Engineer: The target is a family S51 peptidase from Butyrivibrio, possibly a single domain of it: MIIFLTSSPGGHTWEQPVKPVPLDESNGFIDNLRKFWKKDARVLFIASDPDNYDNNDFMADIFSRNIPMSGLGLSGIDVCDNRKADIDKDTLNRYDFIILSGGHVPTENAFIKKIGLKQALEDYRGILMTISAGTMNCAGEVYAMPELEGESVDVNYKRYLEGLSLTDIQVIPHYQYLKERSIDGSRMIDDIAAGDSFGKKYYMLNDGSYIMIKDGVTTLYGEAYTLSDGVITKICDNDSSIII

The starting minibinder is: KKKRKFFIPSEFMTPPGPAYHGLKKVDKALDAAGSDDEELVVELISEQLEKLKKSLPKEEFKQVVSQFKSFVKENFGDEYTKALKILDEFKNS

Predicted structure:
């Protein structure tokens, strides 16, 4: 399979009313998708919030529109959530493109385990694009960075979870936003993640940056940073790429 | 029961992500109460917005308030004038 670990792939407005727009063209993203894109792709949208059926259908419809707007052919899109969660290796290989959506990391982690997604992906031959918390869940050891108020001070909150084991890379998405945010009275990056980073290495992506995994080669595209042992280091610029 | 609608991208820690999670809590609390009374709606949205105001930069908070306003209009309509007024007050705070 070819894997695109994104922070955000673009494709919709943030403001209401939420509207489809083309996927992000930054750092050659669309060009790299096009290289491997099957004409008239069949798409699967895997939900992060498996009980919010109306929003899952809405977001799947957004992608059904933004993919053609990006010059990529689409024949249809299906939704995987608690209404239809039965997946296996044969089912997944009917899709040319799989979207693992973003949301709350522990909630999505529980759903991907429930549906057996790790095992279902073992022989997948298509393109997997992951978004935000979906990208974070691709690690073997998932850094489930505290996101919601209470999580950073809850002794029972698990900061590390077992993920899909598609990569050893621990991603923190949306760095341009997270660097300005706090929860539980603490700065999300400079206090919480920095404190957690001792003996770890997190790859922090701005939106428009992504990691492509193909044929055992892992390439990071666009502006990105590492956080390890409390130290932030810039490792790549926009319009650049590095093998990691 | 008619389900309330959340047409909001839920991507982790994007500008709309905090609104999605906050409104999910409001929706769950309304279900538990079995009521959409405007006074209850005002209490629940105010509780979430007070927390988010502490967590977010001012410009991102304004965008979250706009998402809450869209949720109120979509699910309860313009007749929830007290809820809409409180949201305008949060936006300008």
């Amino acid at each position: 399979m070819i894997i695109f670990l994104t922070s955000s792939p673009g494709g919709h407005t943030w403001e209401q009313p939420v509207k489809p727009v083309p996927l992000d063209e930054s750092n050659g993203f669309i060009d790299n998708l096009r290289k491997f894109w099957k004409k008239d792709a069949r798409v699967l949208f895997i939900a992060s919030d498996p009980d919010n059926y109306d929003n899952n259908d809405f977001m799947a419809d957004i992608f059904s529109r933004n993919i053609p707007m990006s010059g990529l052919g689409l024949s249809g899109i299906d939704v995987c959530d608690n209404r239809k969660a039965d997946i296996d290796k044969d089912t997944l290989n009917r899709y040319d493109f799989i979207i693992l959506s973003g949301g709350h990391v522990p909630t999505e982690n529980a759903f991907i385990k429930k549906i057996g997604l790790k095992q279902a992906l073992e022989d997948y031959r298509g393109i997997l694009m992951t978004i935000s918390a979906g990208t974070m869940n691709c690690a073997g050891e998932v850094y489930a960075m505290p996101e919601l108020e209470g999580e950073s001070v809850d002794v029972n909150y698990k900061r590390y979870l077992e993920g899909l084991s598609l990569t050893d890379i621990q991603v923190i998405p949306h760095y341009q936003y997270l660097k300005e945010r706090s929860i539980d009275g603490s700065r999300m990056i400079d206090d919480i993640a920095a404190g957690d980073s001792f003996g770890k290495k997190y790859y922090m992506l701005n939106d428009g940056s992504y990691i492509m995994i193909k044929d055992g080669v892992t390439t990071l595209y666009g502006e990105a940073y590492t956080l390890s042992d409390g130290v932030i280091t810039k490792i790549c610029d926009n319009d650049s790429s590095i093998i990691i | 029961k008619k389900k309330r609608k959340f047409f909001i991208p839920s991507e982790f820690m994007t500008p709309p992500g905090p609104a999605y999670h906050g409104l999910k809590k409001v929706d769950k609390a309304l279900d538990a109460a079995g009521s959409d009374d405007e006074e209850l709606v005002v209490e629940l949205i105010s509780e979430q917005l007070e927390k988010l105001k502490k967590s977010l930069p001012k410009e991102e908070f304004k965008q979250v308030v706009s998402q809450f306003k869209s949720f109120v209009k979509e699910n309860f309509g313009d007749e929830y004038t007290k809820a809409l007024k409180i949201l305008d007050e949060f936006k300008n705070s």

Analyst: Every structure and binding effect discussed here is predicted, not measured.

Engineer: The first candidate is p.Glu11Asp, at a binder loop residue resting against target Ile131 and Ser132. How does it change binding?

Analyst: It leaves predicted binding about as is. The shorter acid hydrogen-bonds to target Ser132 and His174 and lies against Gly102, apparently an even trade for the Ile131 contact. The starting design remains the current lead.

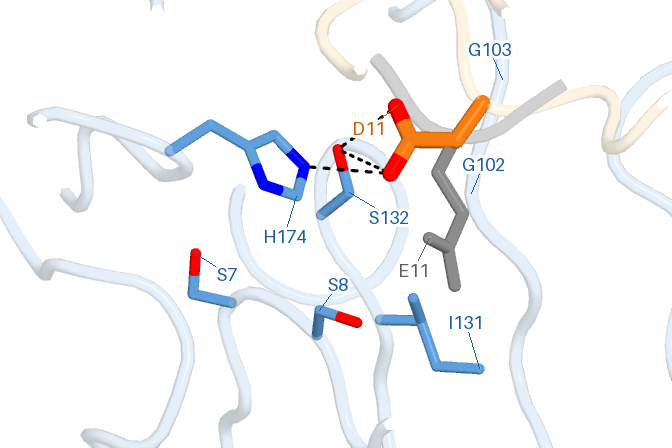
p.Glu11Asp near target Gly102, Ser132 and His174, with the old side chain gray, the new one orange and target residues blue. In every panel, a dashed line is a polar contact in that particular model; the description keeps to bonds found in a majority of the models.

Engineer: Binder loop residue Phe6 grazes target Asn52 and Asn55, and Ile8 hydrogen-bonds to Asn55 through its backbone. Do p.Phe6Tyr and p.Ile8Trp together leave binding unchanged?

Analyst: No, predicted binding goes down sharply, and no reliable bound arrangement emerges. The bulky tryptophan may crowd the loop, but neither substitution can be blamed separately.

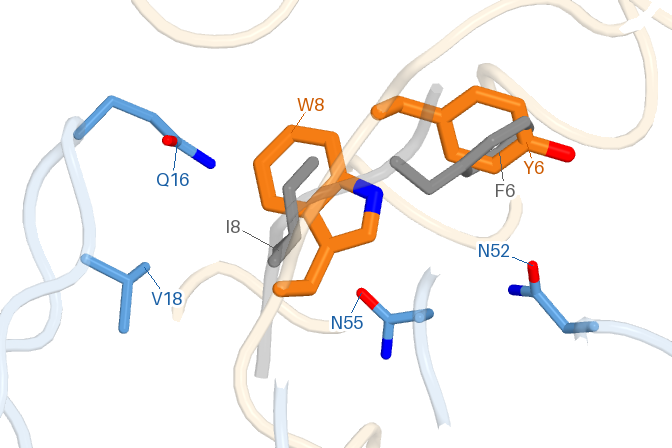
p.Phe6Tyr and p.Ile8Trp with target Gln16, Asn52 and Asn55.

Engineer: Tyr20, in the binder's first helix, hydrogen-bonds to target Asp49 and Asn52 and, like Ile8, contacts Asn55. Is binding impaired by p.Ile8Thr with p.Tyr20Asn?

Analyst: Yes, severely, by prediction. Thr8 keeps the backbone bond, but Asn20 bonds to target Gln16 instead of tyrosine's partners. Binder Ser10 and Thr14 also lose bonds to target Gly102 and Arg181. Asparagine may lack the necessary reach, though Thr8 could share responsibility.

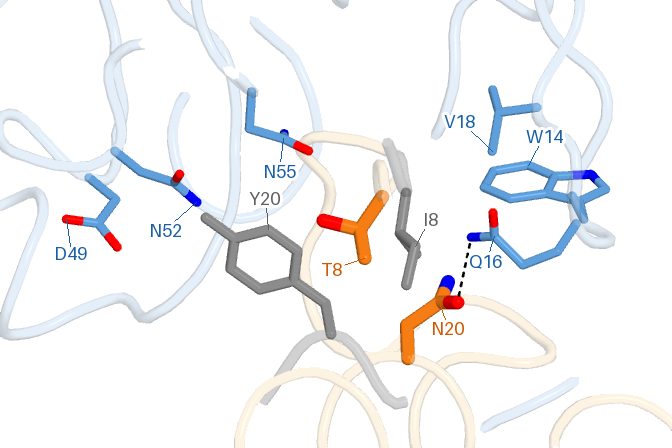
p.Ile8Thr and p.Tyr20Asn with target Gln16, Asp49, Asn52 and Asn55.

Engineer: Binder Glu11 sits against target Ile131 and Ser132, while Ser55, in the second helix, hydrogen-bonds to target Glu149 and Ser182. Does p.Glu11Leu with p.Ser55Asn give the target a stronger partner than the current lead?

Analyst: No, a weaker one is predicted. Leu11 only brushes its surroundings, and Asn55 keeps the bond to target Glu149 but merely rests against Ser182. Binder Ser10 loses its bond to target Gly102. Lost polar contacts plausibly outweigh gains elsewhere, including a salt bridge from binder Lys5 to target Asp54.

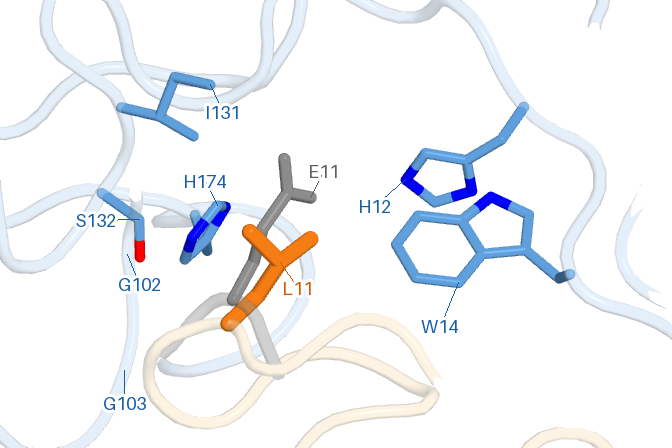
p.Glu11Leu among target Gly102, Gly103, Ile131 and Ser132.

Engineer: How does binding shift, if at all, with p.Ile8Met alone, where the binder's backbone bonds to target Asn55?

Analyst: The prediction shifts far downward, with no dependable placement on the target. A backbone bond alone doesn't explain such sensitivity. Since candidates carrying tryptophan or threonine here also fare badly, isoleucine's particular shape may support the binder's loop.

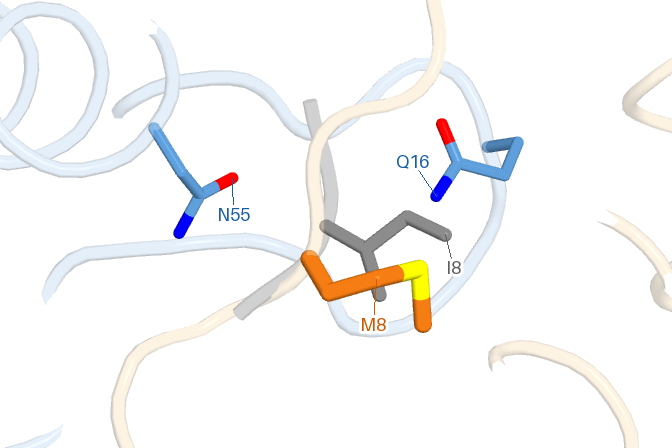
p.Ile8Met beside target Gln16 and Asn55.

Engineer: Binder loop residue Pro15 lies against target Tyr177. What does p.Pro15Tyr do to binding?

Analyst: It greatly erodes predicted binding. Tyr15 still meets Tyr177, but binder Pro9 exchanges target Trp14 for Met59, and binder Ser55 loses its bond to target Glu149. Proline's ring restricts the backbone, so it probably helps position the neighboring contacts.

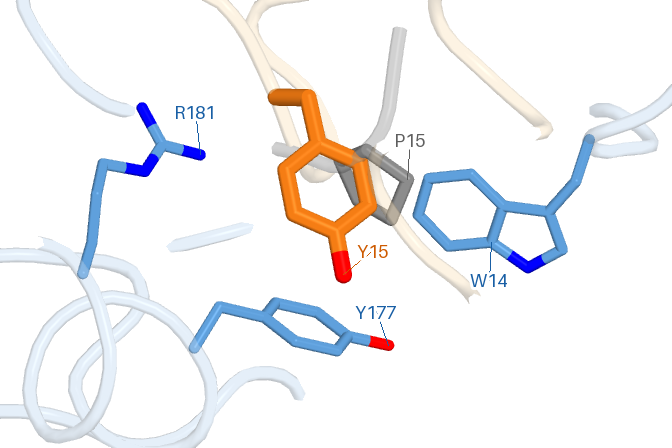
p.Pro15Tyr with target Trp14, Tyr177 and Arg181.

Engineer: In the binder's loop, Phe7 nestles against target Asp54 and Phe58, with a backbone bond to Gln16. Does p.Phe7Trp leave binding unchanged?

Analyst: No, computed binding goes down. Trp7 keeps the same partners, so the contacts don't explain the drop. The larger ring may simply fit less comfortably.

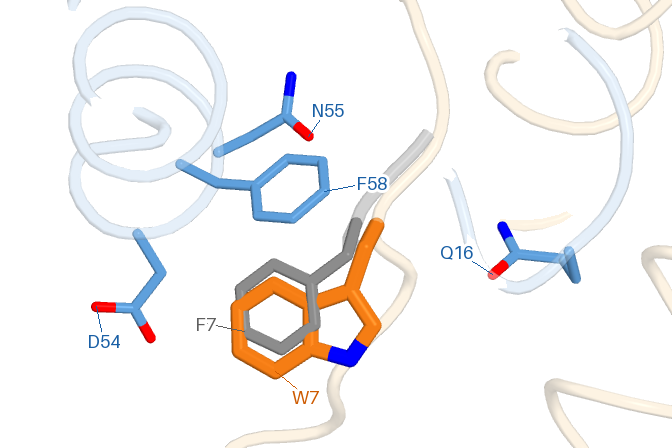
p.Phe7Trp with target Gln16, Asp54 and Phe58.

Engineer: Binder loop residue Met13 touches target Glu147 and Leu178, and its backbone bonds to Arg181. Gln67, in the third helix, hydrogen-bonds to target Gln16 and the Trp14 backbone. Is binding impaired by p.Met13Lys with p.Gln67His?

Analyst: No, it's roughly preserved in the prediction. Lys13 keeps the backbone bond and adds a salt bridge to target Glu147, while His67 retains glutamine's bonding partners. Losses elsewhere, including binder Ser55's bond to target Glu149, may cancel the gain. Neither substitution is carried forward.

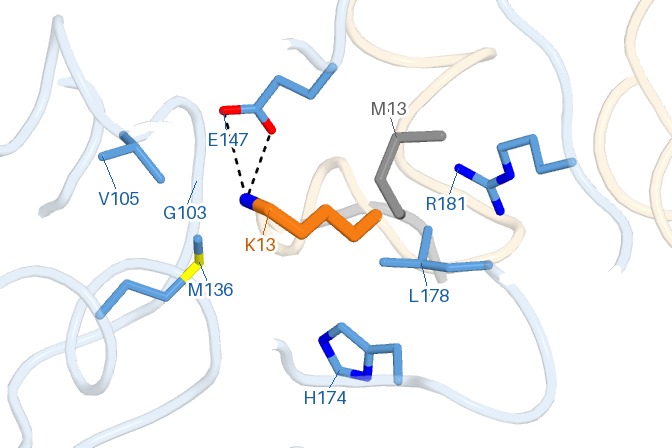
p.Met13Lys with target Glu147, His174, Leu178 and Arg181.

Engineer: Binder Glu60, in the third helix, forms a salt bridge with target Arg181, and Glu11 contacts target Ile131 and Ser132. Does p.Glu11Pro with p.Glu60Lys make a stronger partner?

Analyst: No, a much weaker one is expected, with no trustworthy docked position. Lysine would put positive charge beside the arginine, and proline could distort the loop. Either might be responsible.

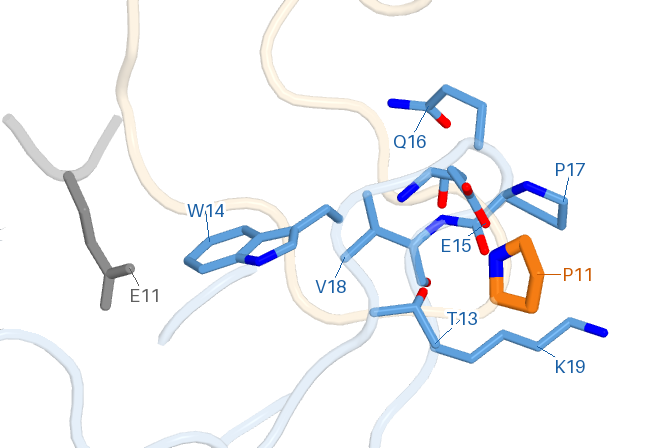
p.Glu11Pro, with the variant overlaid on the earlier design's pose, near target Trp14, Gln16 and Val18.

Engineer: Binder Phe7 leans on target Asp54 and Phe58, and Tyr20 bonds to target Asp49 and Asn52. How does binding shift with p.Phe7Leu and p.Tyr20Gln?

Analyst: It shifts steeply downward in the prediction, leaving the binding geometry uncertain. Both aromatic rings go at once. Together with the earlier candidates, this suggests that these sites suit the size and shape of the original residues.

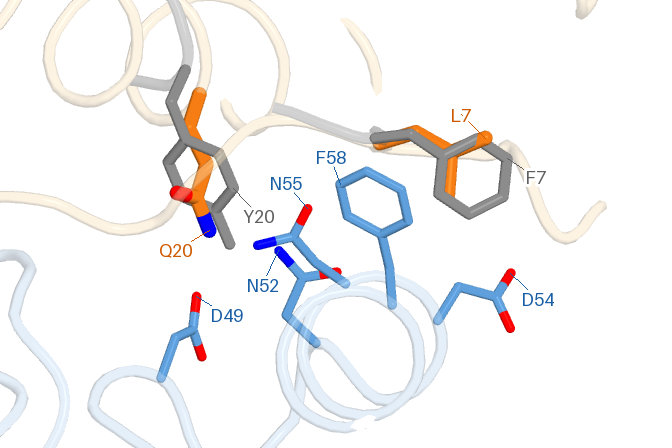
p.Phe7Leu and p.Tyr20Gln with target Asp49, Asn52, Asp54 and Phe58.

Engineer: Lys24, in the binder's first helix, pairs with target Asp49, while Phe6 skims target Asn52 and Asn55. How do p.Phe6His and p.Lys24Ser change binding?

Analyst: They erode predicted binding heavily, and no convincing complex emerges. Serine is too short and uncharged to replace the salt bridge, a plausible cause, although His6 may contribute.

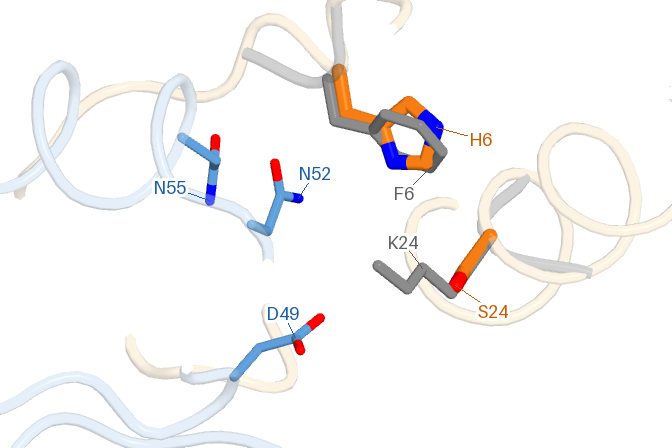
p.Phe6His and p.Lys24Ser, overlaid on the earlier design's pose, with target Asp49, Asn52 and Asn55.

Engineer: Pro16, at the start of the binder's first helix, sits against target Trp14. Does p.Pro16Val leave binding unchanged?

Analyst: No, predicted binding goes up, and this becomes the current lead. Val16 still meets Trp14, and binder Pro9 adds target Met59 without giving up Trp14. Valine may settle better against the indole ring or relax the backbone. The Met59 contact also appears in weaker candidates, so it is no sufficient explanation.

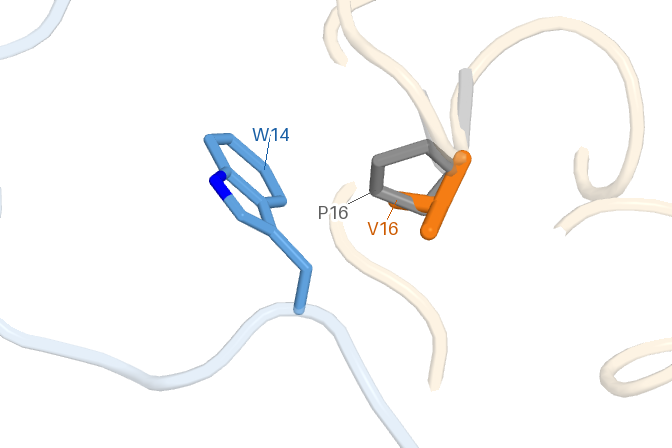
p.Pro16Val beside target Trp14.

Engineer: In the same helix, binder His21 touches target Leu148. With Val16 in place, is binding impaired by p.His21Lys?

Analyst: Yes, strongly, in the prediction. Lys21 still touches Leu148, and binder Phe12 and Met13 even gain contacts with target His104 and Met145, so the contacts don't account for it. A compact ring may suit this spot better than a flexible, charged chain.

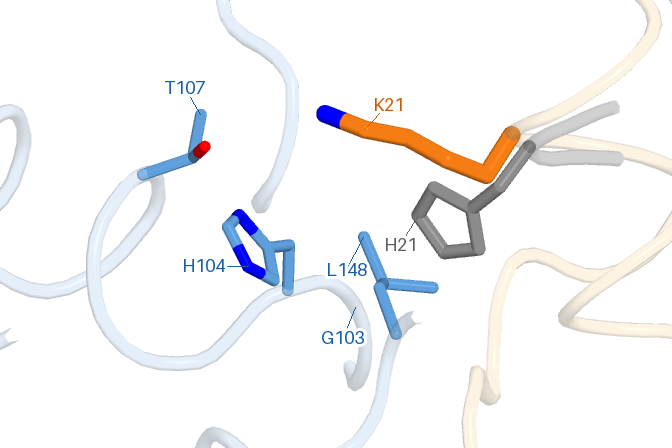
p.His21Lys with target Gly103, His104, Thr107 and Leu148.

Engineer: Does p.Lys24Tyr, at the binder's salt bridge to target Asp49, give a stronger partner than the current lead?

Analyst: No, a far weaker one is predicted. Tyr24 finds no lasting target contact. Binder Tyr20 also loses its bond to Asp49, and Ser10 its bond to target Ser48. As the serine candidate hinted, the positive charge seems to anchor this polar patch.

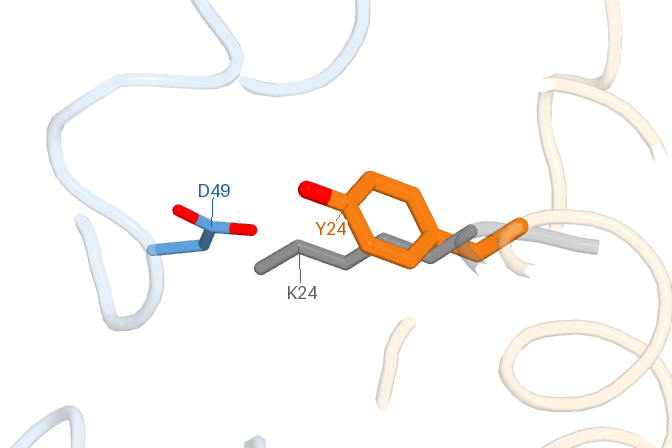
p.Lys24Tyr near target Asp49.

Engineer: Pro18, in the binder's first helix, makes only glancing contact with target Arg181. How does binding shift with p.Pro18Val?

Analyst: Modelled binding shifts downward. Val18 is just as marginal, but the loop's contacts rearrange: binder Phe12 gains target Gly103 and His104, while binder Pro9, Ser10 and Glu11 lose target Trp14, Ser48 and Gly102, respectively. This proline probably helps hold the loop in register.

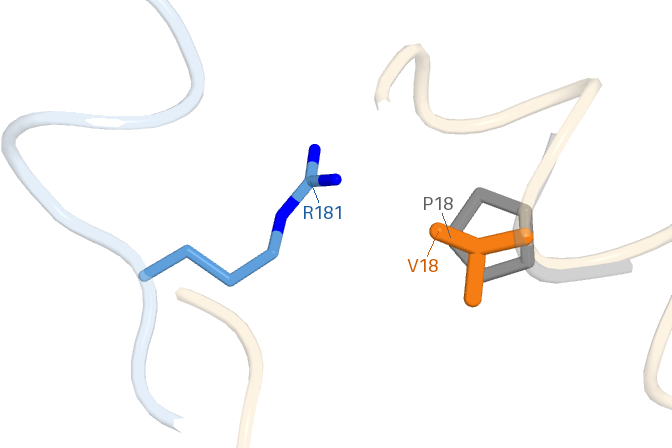
p.Pro18Val near target Arg181.

Engineer: In the current lead, Glu11 contacts target Gly102, Ile131 and Ser132. Binder Met13 lies against target Met136, Pro173, His174 and Leu178, with its backbone bonded to Arg181. What do p.Glu11Asp and p.Met13Gly do to binding?

Analyst: They boost predicted binding greatly, and both join the current lead. Asp11 hydrogen-bonds to the backbone of target Gly102 and Gly103. Gly13 keeps only the bond to Arg181, and binder Thr14 leaves target His174.

Removing methionine's bulk may let the loop reseat, bringing the short acid to the target's backbone. Asp11 alone makes little difference in the starting design, but Gly13 never appears alone, so the credit belongs to the pair.

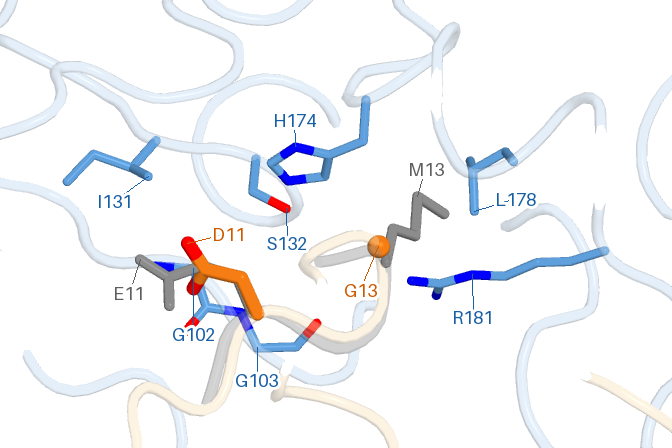
p.Glu11Asp and p.Met13Gly with target Gly102, Gly103, Ser132 and Arg181.

Engineer: Which design is best overall?

Analyst: The one carrying p.Glu11Asp, p.Met13Gly and p.Pro16Val, which has a confidently modelled interface and far better predicted binding than the start: KKKRKFFIPSDFGTPVGPAYHGLKKVDKALDAAGSDDEELVVELISEQLEKLKKSLPKEEFKQVVSQFKSFVKENFGDEYTKALKILDEFKNS

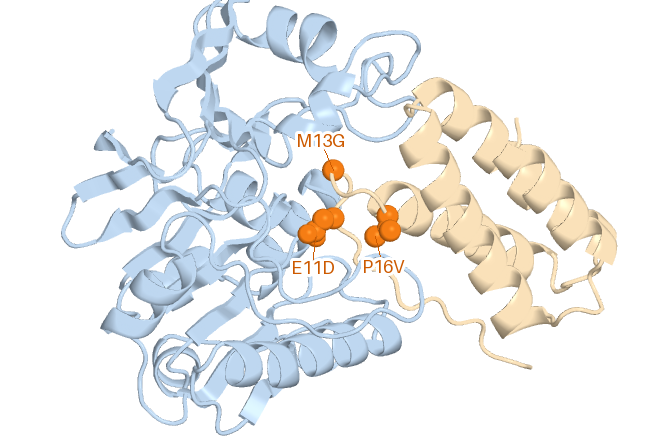
The final complex, with the target pale blue, the binder pale orange and side chains that differ from the start as orange spheres.

Engineer: What does this target want from a binder?

Analyst: The predictions favor a closely fitted loop that bonds through its backbone to target Gln16, Asn55 and Arg181. Within it, they favor Phe7 against target Phe58, isoleucine at 8, and a short acid at 11 paired with glycine at 13. Binder Ser10 bonds to target Ser48 and Gly102, while Phe12 covers target Leu148, Leu178 and Met188, though neither is varied here.

Around target Trp14, they favor small nonpolar side chains at binder positions 9, 15 and 16. Valine is preferred to proline at 16, but the prolines at 15 and 18 are best kept.

In the first helix, they favor Tyr20 and positively charged Lys24 facing target Asp49, and His21 beside target Leu148. Further along, binder Ser55 bonds to target Ser182, acidic Glu60 pairs with target Arg181, and Gln67 bonds to target Gln16. Evidence for positions 20, 55, 60 and 67 comes only from combined substitutions.

They disfavor larger aromatics at binder positions 7 and 15, replacing Ile8, lysine at 21, and removing the charge at 24. Added contacts do not reliably help here, and the largest predicted gain comes with smaller side chains.